Our target is a transcriptional regulator with an XRE-family helix-turn-helix domain from Leifsonia, possibly just one domain of that protein: MEVAMSLVARIDSPESLGRAIEQARLLRGLSQRELARMLGTDQKYVWELENGKSTVAIQRLLRASDLLGVTLLAELDEKGTDQ

Our starting binder is a nanobody: QVQLQESGGGLVQAGGSLRLSCAASERSSSIPATGWFRQGPGKEREFAAAIDSSGILMYYADSVKGRFTISRDNDKNTVYLQMNSLKPDDTAVYYCAATVKKLRRITDFPYAIDYWGQGTQVTVSS

Structure prediction before any mutation:
């Protein structure tokens, strides 16, 4: 039996969302340049996203979640075994 | 040098809950990651869960996913493992573990441990 594991990120800020994306990229073995190619953008934008670049809409959604007691979690699945 | 002290172990019936605590001698924010391993009777020590210094990233072995929750209180320099829906197979000595290495990937934690606690016994009876 393969020891499968899961990584979970608590998303409460643009920084934590960016950190989760960075970890998901690293789990798949992708460079920032490779992810940028897949997104149709450049490496700089990927770097900025991973470091917490956000929009007012994202900031307000996160603030509303906090005020309403909503906990946002991202589960990162490197293996994809439970699809 | 980091010293880790576990507490909260004990005897509990199957289906029950326990909360383990791991207090660190160093400020929690200076320890990149802290987590838990366990060693059952006649078994090798295995990874259970880990959390990074910010509390953003949490990493679980599948055997405990959905039943155990790792968390931290940086004001108390303490990491917690909330263990719910306990099964007899969860019987083990639980060890707190920490790395002082700055890990790019939290999934490297199980291979990078620098400090271990003394262990606390958890026994789950049927």
């Amino acid at each position: 039996m393969e020891v499968a594991m899961s990584l979970v990120a608590r998303i409460d800020s643009p920084e934590s969302l960016g950190r989760a994306i960075e970890q998901a990229r690293l789990l798949r073995g992708l460079s920032q340049r490779e992810l940028a190619r897949m997104l149709g953008t450049d490496q700089k934008y990927v770097w900025e996203l991973e470091n917490g670049k956000s929009t007012v809409a994202i900031q307000r959604l996160l603030r509303a979640s906090d005020l309403l007691g909503v906990t946002l979690l991202a589960e990162l699945d490197e293996k994809g075994t439970d699809q | 040098q980091v010293q880790l002290q576990e507490s909260g172990g004990g005897l509990v019936q199957a289906g029950g809950s326990l909360r383990l605590s791991c207090a660190a001698s160093e400020r929690s924010s200076s320890i990149p990651a802290t987590g838990w391993f366990r060693q059952g009777p006649g078994k090798e020590r295995e990874f259970a869960a880990a959390i990074d210094s910010s509390g953003i990233l949490m990493y679980y072995a599948d055997s405990v996913k959905g039943r155990f929750t790792i968390s931290r209180d940086n004001d108390k320099n303490t990491v917690y493992l909330q263990m719910n829906s306990l099964k007899p197979d969860d019987t083990a000595v639980y060890y707190c573990a920490a790395t002082v290495k700055k890990l790019r990937r939290i999934t490297d934690f199980p291979y990078a441990i620098d400090y271990w606690g003394q262990g606390t016994q958890v026994t789950v009876s049927s």

We number both chains sequentially, with no antibody numbering scheme. Structures and binding effects alike come from prediction, and none is measured.

The site combines a strand near the target's N-terminus with the helix that follows. The binder's CDR2 and adjoining framework lie along that strand, where binder residues 56, 58, 60 and 62 make backbone hydrogen bonds with the target's Arg10, Val8, Ser6 and Ala4. On the helix, the target's Arg19 forms a salt bridge with the binder's Asp52, while CDR3 meets the target's Gln23 and Leu26. We compare each variant with the template, the best design up to that point.

We begin with I113V, which seems not to matter for predicted binding. Neither isoleucine nor valine at this CDR3 position is in steady contact with the target, so removing a methyl group has little to disturb. The template stays.

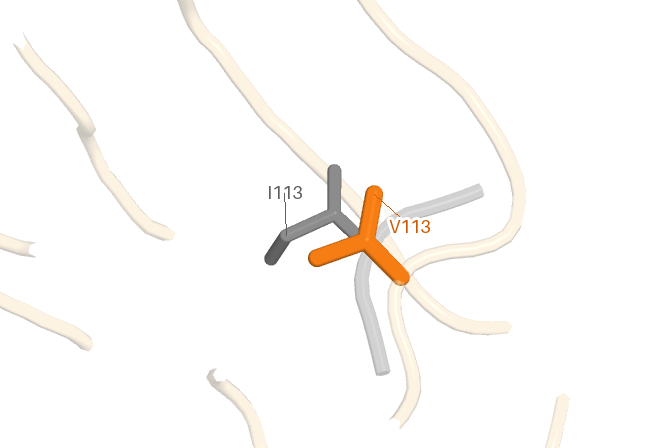
I113V, with no target residue near enough to draw; close-ups show the old side chain in gray, the new one in orange and target residues in blue. In every panel, a dashed line is a polar contact in that particular model; only those that persist from model to model count as bonds in the text.

The I106L variant keeps the template's modelled binding strength. In CDR3, Ile106 rests against the target's Leu7, and its backbone hydrogen-bonds to the target's Gln23. Leucine preserves the hydrophobic contact and loses the hydrogen bond at no evident cost. We keep isoleucine.

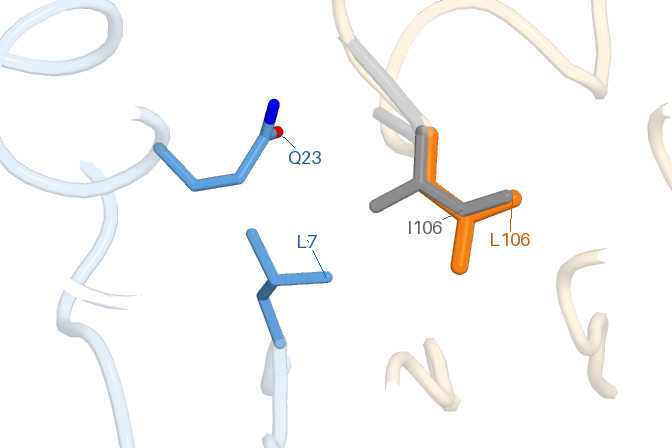
I106L beside the target's Leu7 and Gln23.

Next comes I56V/L57F, in CDR2, and the result is a tighter predicted binder. Val56 does what isoleucine did, pairing with the backbone of the target's Arg10 and touching its Ser16. Leu57 reached the target's Ala9 and Gln23, and Phe57 adds Leu7, Arg19 and Ala20. The binder's Ser54 also gains a hydrogen bond to the target's Arg19.

A flat, nonpolar ring plausibly fills the space between strand and helix more completely, although this pair cannot assign the credit. Both substitutions enter the template.

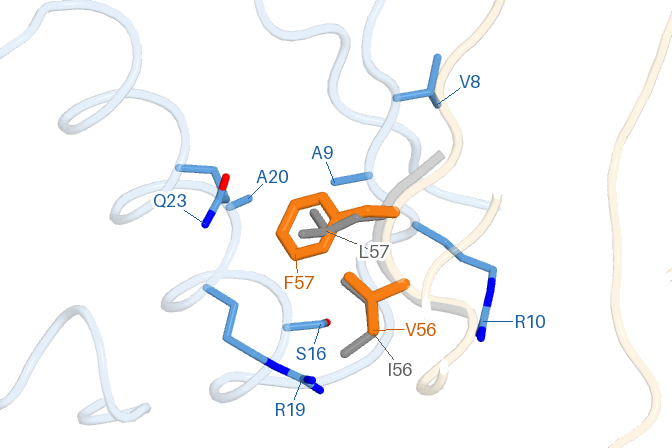
I56V/L57F among the target's Val8, Ala9, Arg10, Ser16, Arg19, Ala20 and Gln23.

Per the model, S54Y/F57D probably lowers affinity a great deal. No reliable bound structure emerges, so we have no new contacts to read. The pair removes the serine bonded to the target's Arg19 and puts a charge where the ring lay in largely nonpolar surroundings. Either could hurt, and we adopt neither.

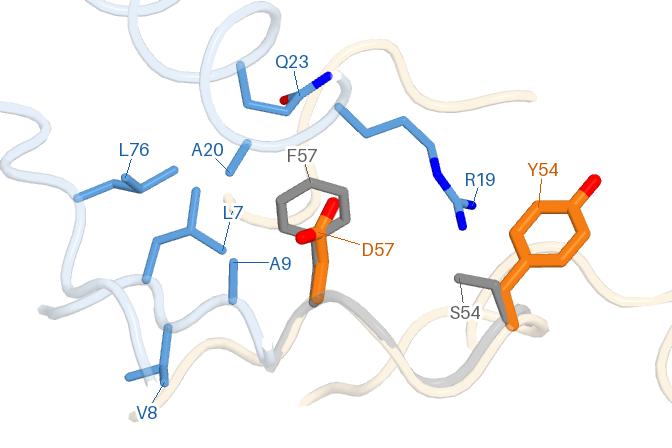
S54Y/F57D laid onto the template's pose, near the target's Leu7, Ala9, Arg19, Ala20 and Gln23.

F57Q is expected to weaken binding severely. Again the model cannot place the binder with confidence, and this time one substitution is enough. Glutamine is uncharged, but its polar amide is presumably a poor replacement for a ring against the target's Leu7, Ala9 and Ala20. Phe57 remains.

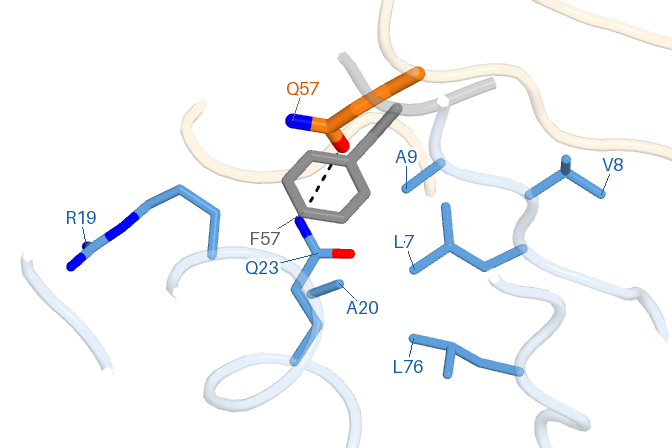
F57Q with the target's Leu7, Ala9, Arg19, Ala20 and Gln23.

For S54Y alone, the predicted effect on binding is unfavorable. Ser54 hydrogen-bonds to the target's Arg19, whereas tyrosine only grazes it. Both carry a hydroxyl, but tyrosine holds it much farther from the backbone, probably out of position. We keep serine.

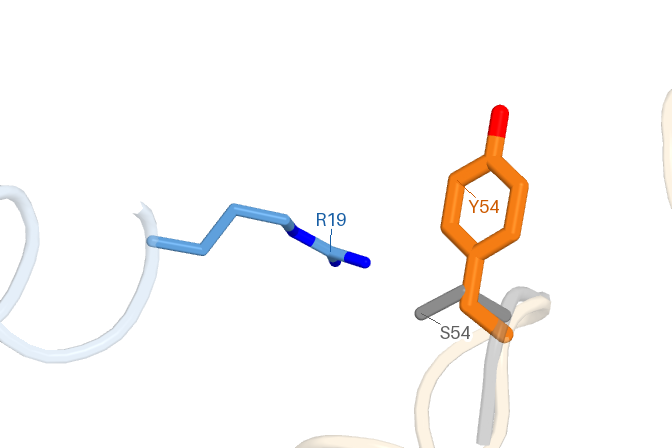
S54Y next to the target's Arg19.

F57W/I106Y seems to hurt predicted binding badly. Trp57 retains the phenylalanine's partners and extends to the target's Leu76. Tyr106 touches the target's Leu7 and Gln23, with a backbone hydrogen bond to the latter. Elsewhere, the binder's Thr107 and Pro110 gain contacts, while its Ser54 loses the bond to the target's Arg19 and its Val56 leaves the target's Ser16.

So added contacts need not mean a better fit. The larger rings may displace CDR2, but we cannot yet say which is responsible. The template is unchanged.

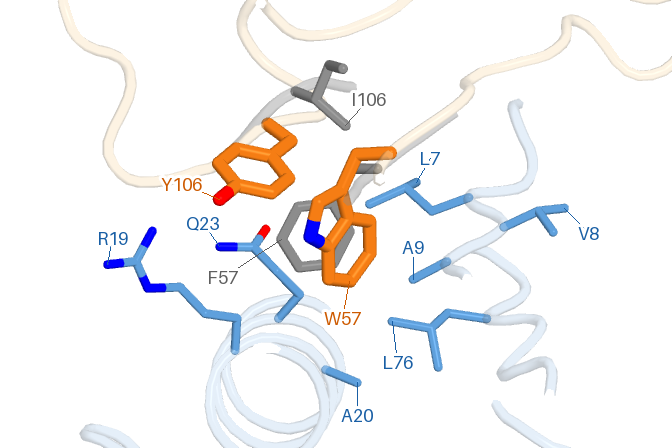
F57W/I106Y with the target's Leu7, Ala9, Arg19, Ala20, Gln23 and Leu76.

With G55D/R104K, the modelled interaction loses strength against the template. Gly55 in CDR2 only brushes the target's Arg10, and aspartate makes a hydrogen bond to it involving the backbone. In CDR3, Lys104 keeps arginine's backbone bond to the target's Gln23 but no longer leans on its Leu26. The cost could lie in that lost contact or in giving up glycine's flexibility. We take neither substitution.

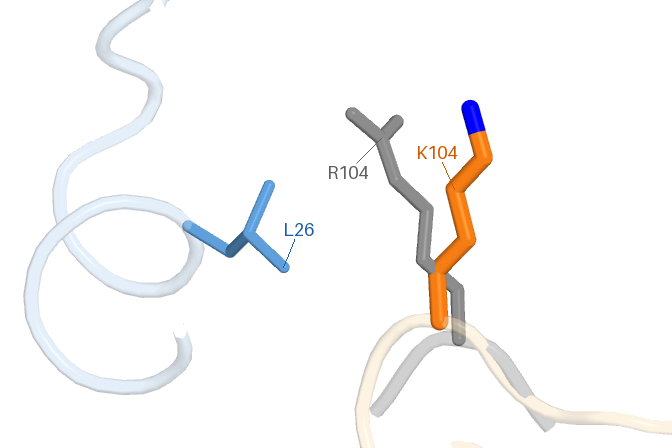
R104K, from the G55D/R104K variant, beside the target's Leu26.

Now we evaluate F57P/R104Y, and get a far looser predicted binder, with no trustworthy pose. Proline removes the aromatic ring and constrains the backbone between binder residues that pair with the target's strand. That is a plausible cause, though tyrosine's effect near the target's Leu26 cannot be separated from it. We set both aside.

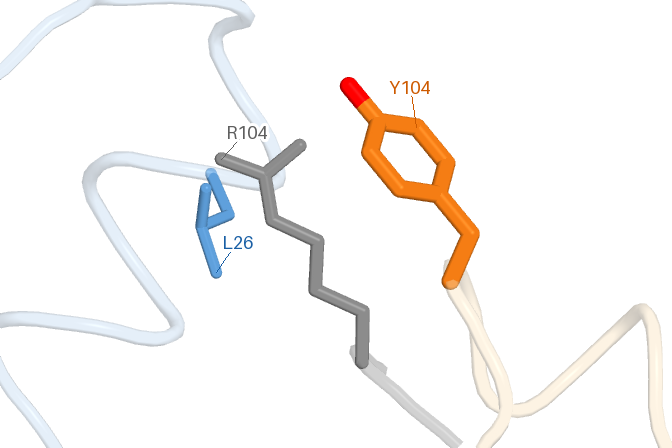
R104Y, from the F57P/R104Y variant laid onto the template's pose, beside the target's Leu26.

According to the model, V56Q/I106M probably boosts affinity. Gln56 keeps valine's backbone pairing with the target's Arg10 and its contact with Ser16. It now also lies against that Arg10 and hydrogen-bonds to the target's Arg19 and to the backbone of Arg10 and Ser16. The binder's Ser54 gives up its own bond to Arg19. Met106 stays on the target's Leu7 and has a backbone bond to Gln23, which isoleucine lacks in this template.

Glutamine's amide can both donate and accept hydrogen bonds, which seems to suit this polar spot, although methionine may contribute too. The pair becomes our template.

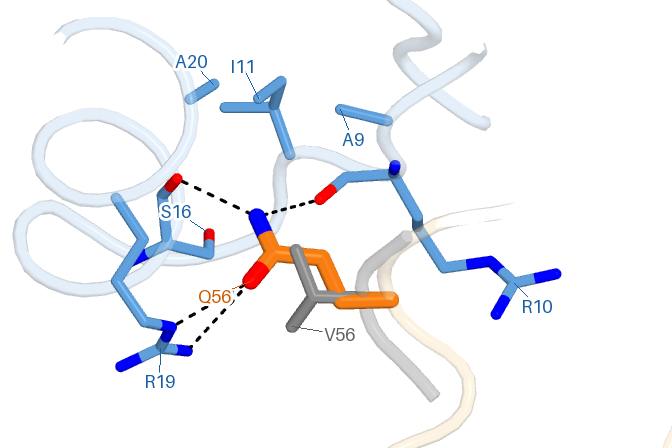
V56Q, from the V56Q/I106M variant, among the target's Ala9, Arg10, Ile11, Ser16, Arg19 and Ala20.

T107P is expected to leave binding about as it is. In CDR3, Thr107 touches the target's Leu27, and proline touches both Leu27 and Glu78. The binder's Arg104 moves away from the like charge of the target's Arg25, while its Met106 loses the bond to the target's Gln23. These changes may offset each other, and threonine stays.

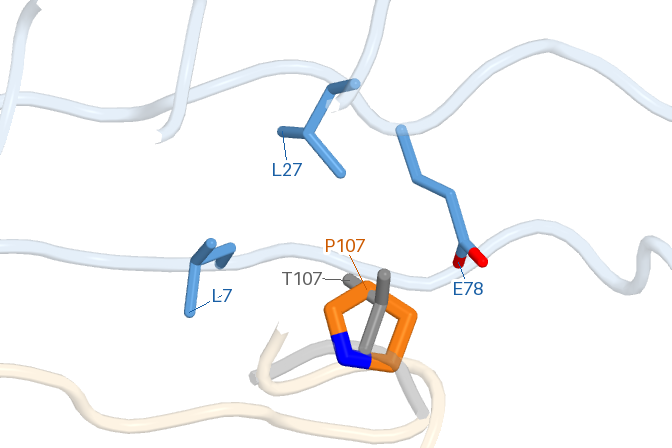
T107P near the target's Leu7, Leu27 and Glu78.

For M106V, the computed verdict is neutral. Valine keeps the contact with the target's Leu7 and the backbone bond to its Gln23, and also rests against that glutamine. This position apparently accepts various aliphatic side chains, which points to Gln56 as the likelier source of the V56Q/I106M gain. The template retains methionine.

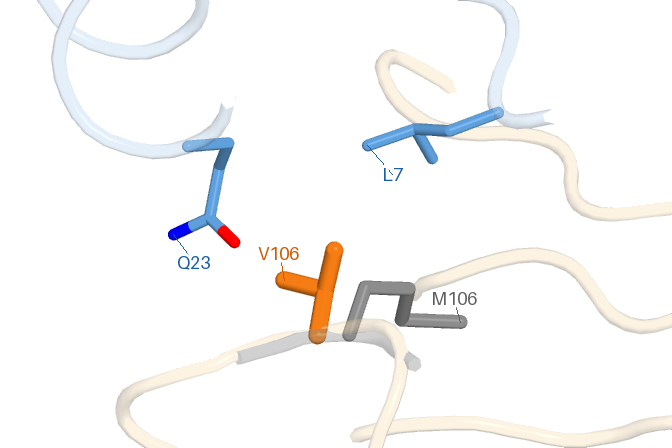
M106V beside the target's Leu7 and Gln23.

F57L, a return to the starting residue, seems to hurt modelled binding. Leucine touches the target's Ala9, Arg19 and Gln23 but misses Leu7 and Ala20. The binder's Gln56 also loses its side-chain hold on the target's Arg10 and its bond to the Ser16 backbone. A new bond from Gln56 to the target's Asp12 and a salt bridge from the binder's Asp52 to the target's Arg19 do not compensate.

We can infer that the ring both fills its own space and helps position its neighbor. We keep Phe57.

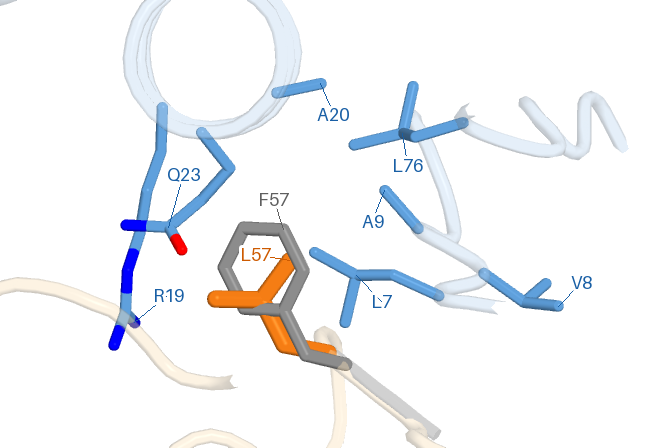
F57L with the target's Leu7, Ala9, Arg19, Ala20 and Gln23.

The Q56M variant loses much of the template's predicted strength. Methionine preserves the backbone pairing with the target's Arg10 and lies against its Ser16 and Arg19, but the amide's hydrogen bonds are gone. Since the two side chains are similar in length, polar chemistry rather than reach seems to be what counts. Gln56 stays.

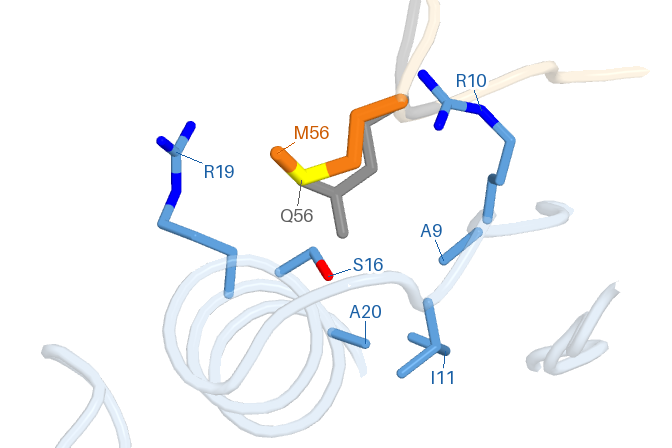
Q56M among the target's Ala9, Arg10, Ile11, Ser16, Arg19 and Ala20.

We turn to G55D/M58L, which gives a looser predicted binder. In this template, Gly55 already has a backbone hydrogen bond to the target's Arg10, so aspartate adds nothing new. Leu58, in CDR2, keeps the backbone pairing with the target's Val8 but loses methionine's side-chain contact with it. The binder's Arg104 moves away from the target's Arg25, yet that does not rescue the pair. Either substitution could be the cause, and neither goes forward.

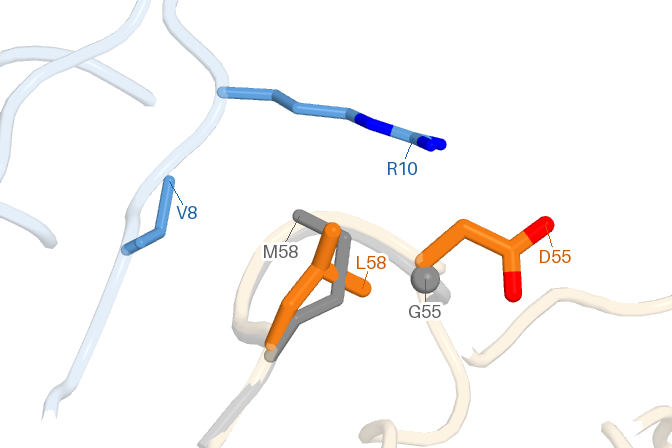
G55D/M58L beside the target's Val8 and Arg10.

M58D probably lowers affinity, the model says. Aspartate maintains the backbone pairing and forms a salt bridge with the target's Arg10, and the binder's Met106 and Thr107 pick up contacts with the target's Gln23 and Met5, respectively. But as with leucine, the side chain no longer covers the target's Val8. That nonpolar contact seems worth more than a salt bridge, which must compete with water. Met58 remains.

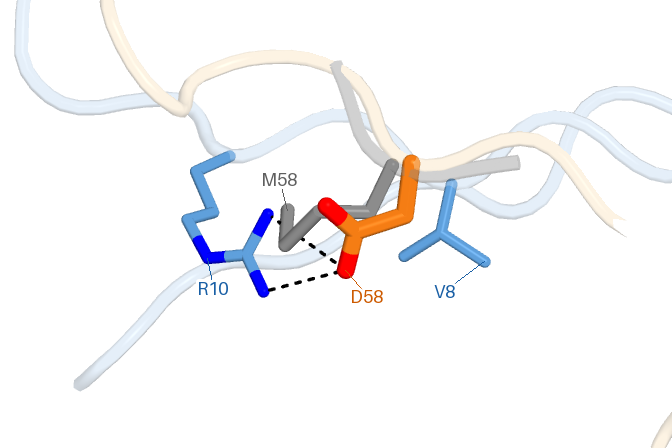
M58D beside the target's Val8 and Arg10.

Y59T/R104Q is expected to leave binding roughly unchanged. Tyr59, in CDR2, lies across the target's Met5, Ser6 and Leu7, whereas threonine touches Leu7 and hydrogen-bonds to the Ser6 backbone. Gln104 keeps the contacts with the target's Gln23 and Leu26, without a positive charge near its Arg25. The binder's Thr107 reaches the target's Met5, and its Lys65 loses a hydrogen bond to the target's Ser6.

Neither original side chain looks indispensable, though opposing effects could be cancelling. The template stays.

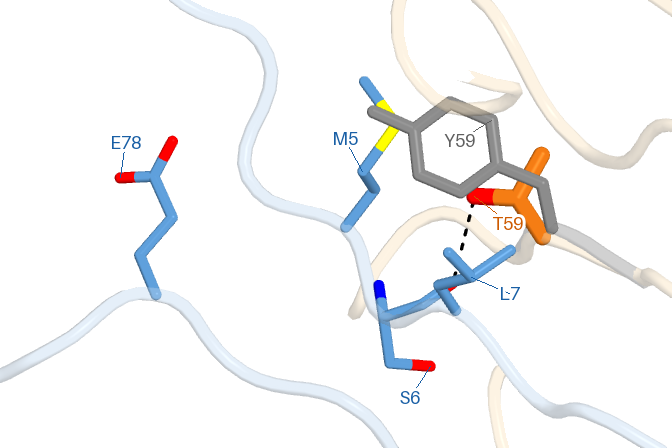
Y59T, from the Y59T/R104Q variant, with the target's Met5, Ser6, Leu7 and Glu78.

For Y59M, the predicted effect is favorable. Methionine keeps tyrosine's contacts with the target's Met5 and Leu7 but leaves Ser6, which also loses its bond to the binder's Lys65. Meanwhile the binder's Phe47, Met106 and Thr107 gain contacts with the target's Val3, Gln23 and Met5, respectively.

A slimmer, flexible side chain may let its neighbors settle closer while still covering the target's Met5, which threonine does not do. Met59 joins the template.

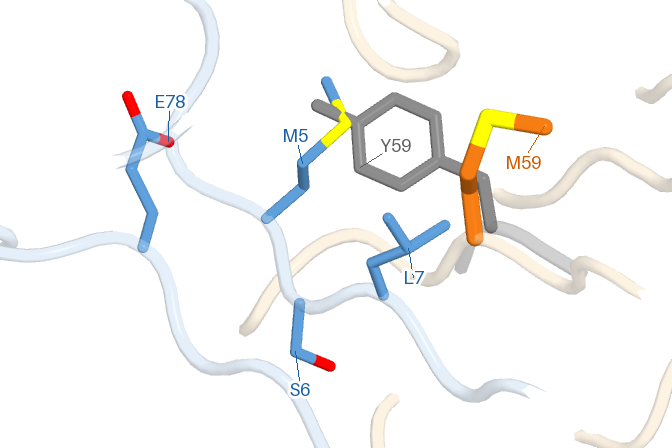
Y59M with the target's Met5, Ser6, Leu7 and Glu78.

F57W on its own seems to hurt predicted binding greatly. Tryptophan again reaches the target's Leu76, and here it loses Arg19. The binder's Lys65 regains its bond to the target's Ser6, but its Phe47, Arg104 and Arg105 lose their interactions with the target's Val3, Gln23 and Leu26, respectively. Both tryptophan variants thus disturb contacts elsewhere, suggesting that the double ring is too large for this space. We keep phenylalanine.

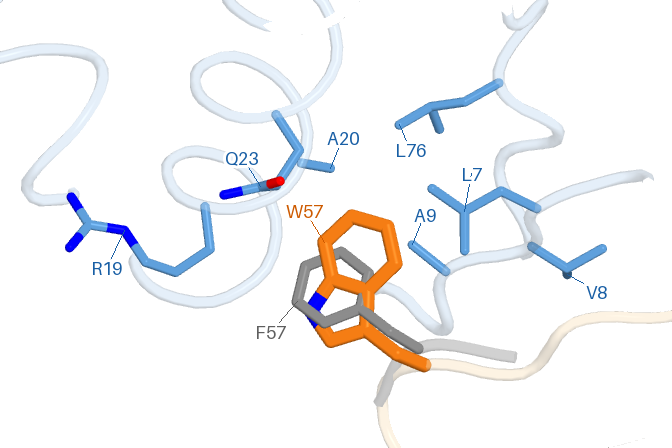
F57W with the target's Leu7, Ala9, Arg19, Ala20, Gln23 and Leu76.

Our best design overall therefore carries I56Q/L57F/Y59M/I106M. It is predicted to bind far better than the starting nanobody, and its interface is modelled with confidence: QVQLQESGGGLVQAGGSLRLSCAASERSSSIPATGWFRQGPGKEREFAAAIDSSGQFMMYADSVKGRFTISRDNDKNTVYLQMNSLKPDDTAVYYCAATVKKLRRMTDFPYAIDYWGQGTQVTVSS

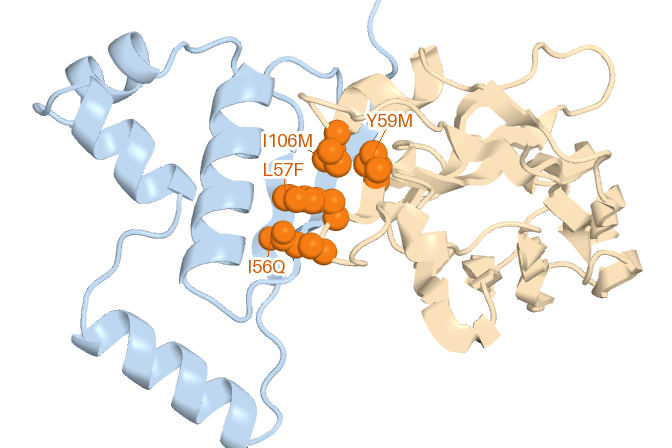
The final complex, with the target in pale blue, the binder in pale orange and side chains that differ from the start as orange spheres.

So what does this target want? The predictions favor a binder that pairs its backbone with the target's N-terminal strand, through binder positions 56, 58, 60 and 62, while CDR3 covers the target's Gln23, Leu26 and Leu27 and the tip of that strand.

The clearest preferences lie in the binder's CDR2. Position 56 favors glutamine, hydrogen-bonding among the target's Arg10, Ser16 and Arg19. Position 57 favors phenylalanine, between strand and helix. Methionine is preferred at 58, over the target's Val8, and at 59, against its Met5 and Leu7. The binder's CDR3 looks more forgiving, with several aliphatic residues serving at 106, proline tolerated at 107 and valine at 113.

The predictions argue against a polar, smaller or bulkier residue at binder position 57, against losing the amide at 56, against trading the nonpolar contact at 58 for a salt bridge, and against tyrosine at 54. Aspartate at 55 is also doubtful, though we see it only alongside other substitutions.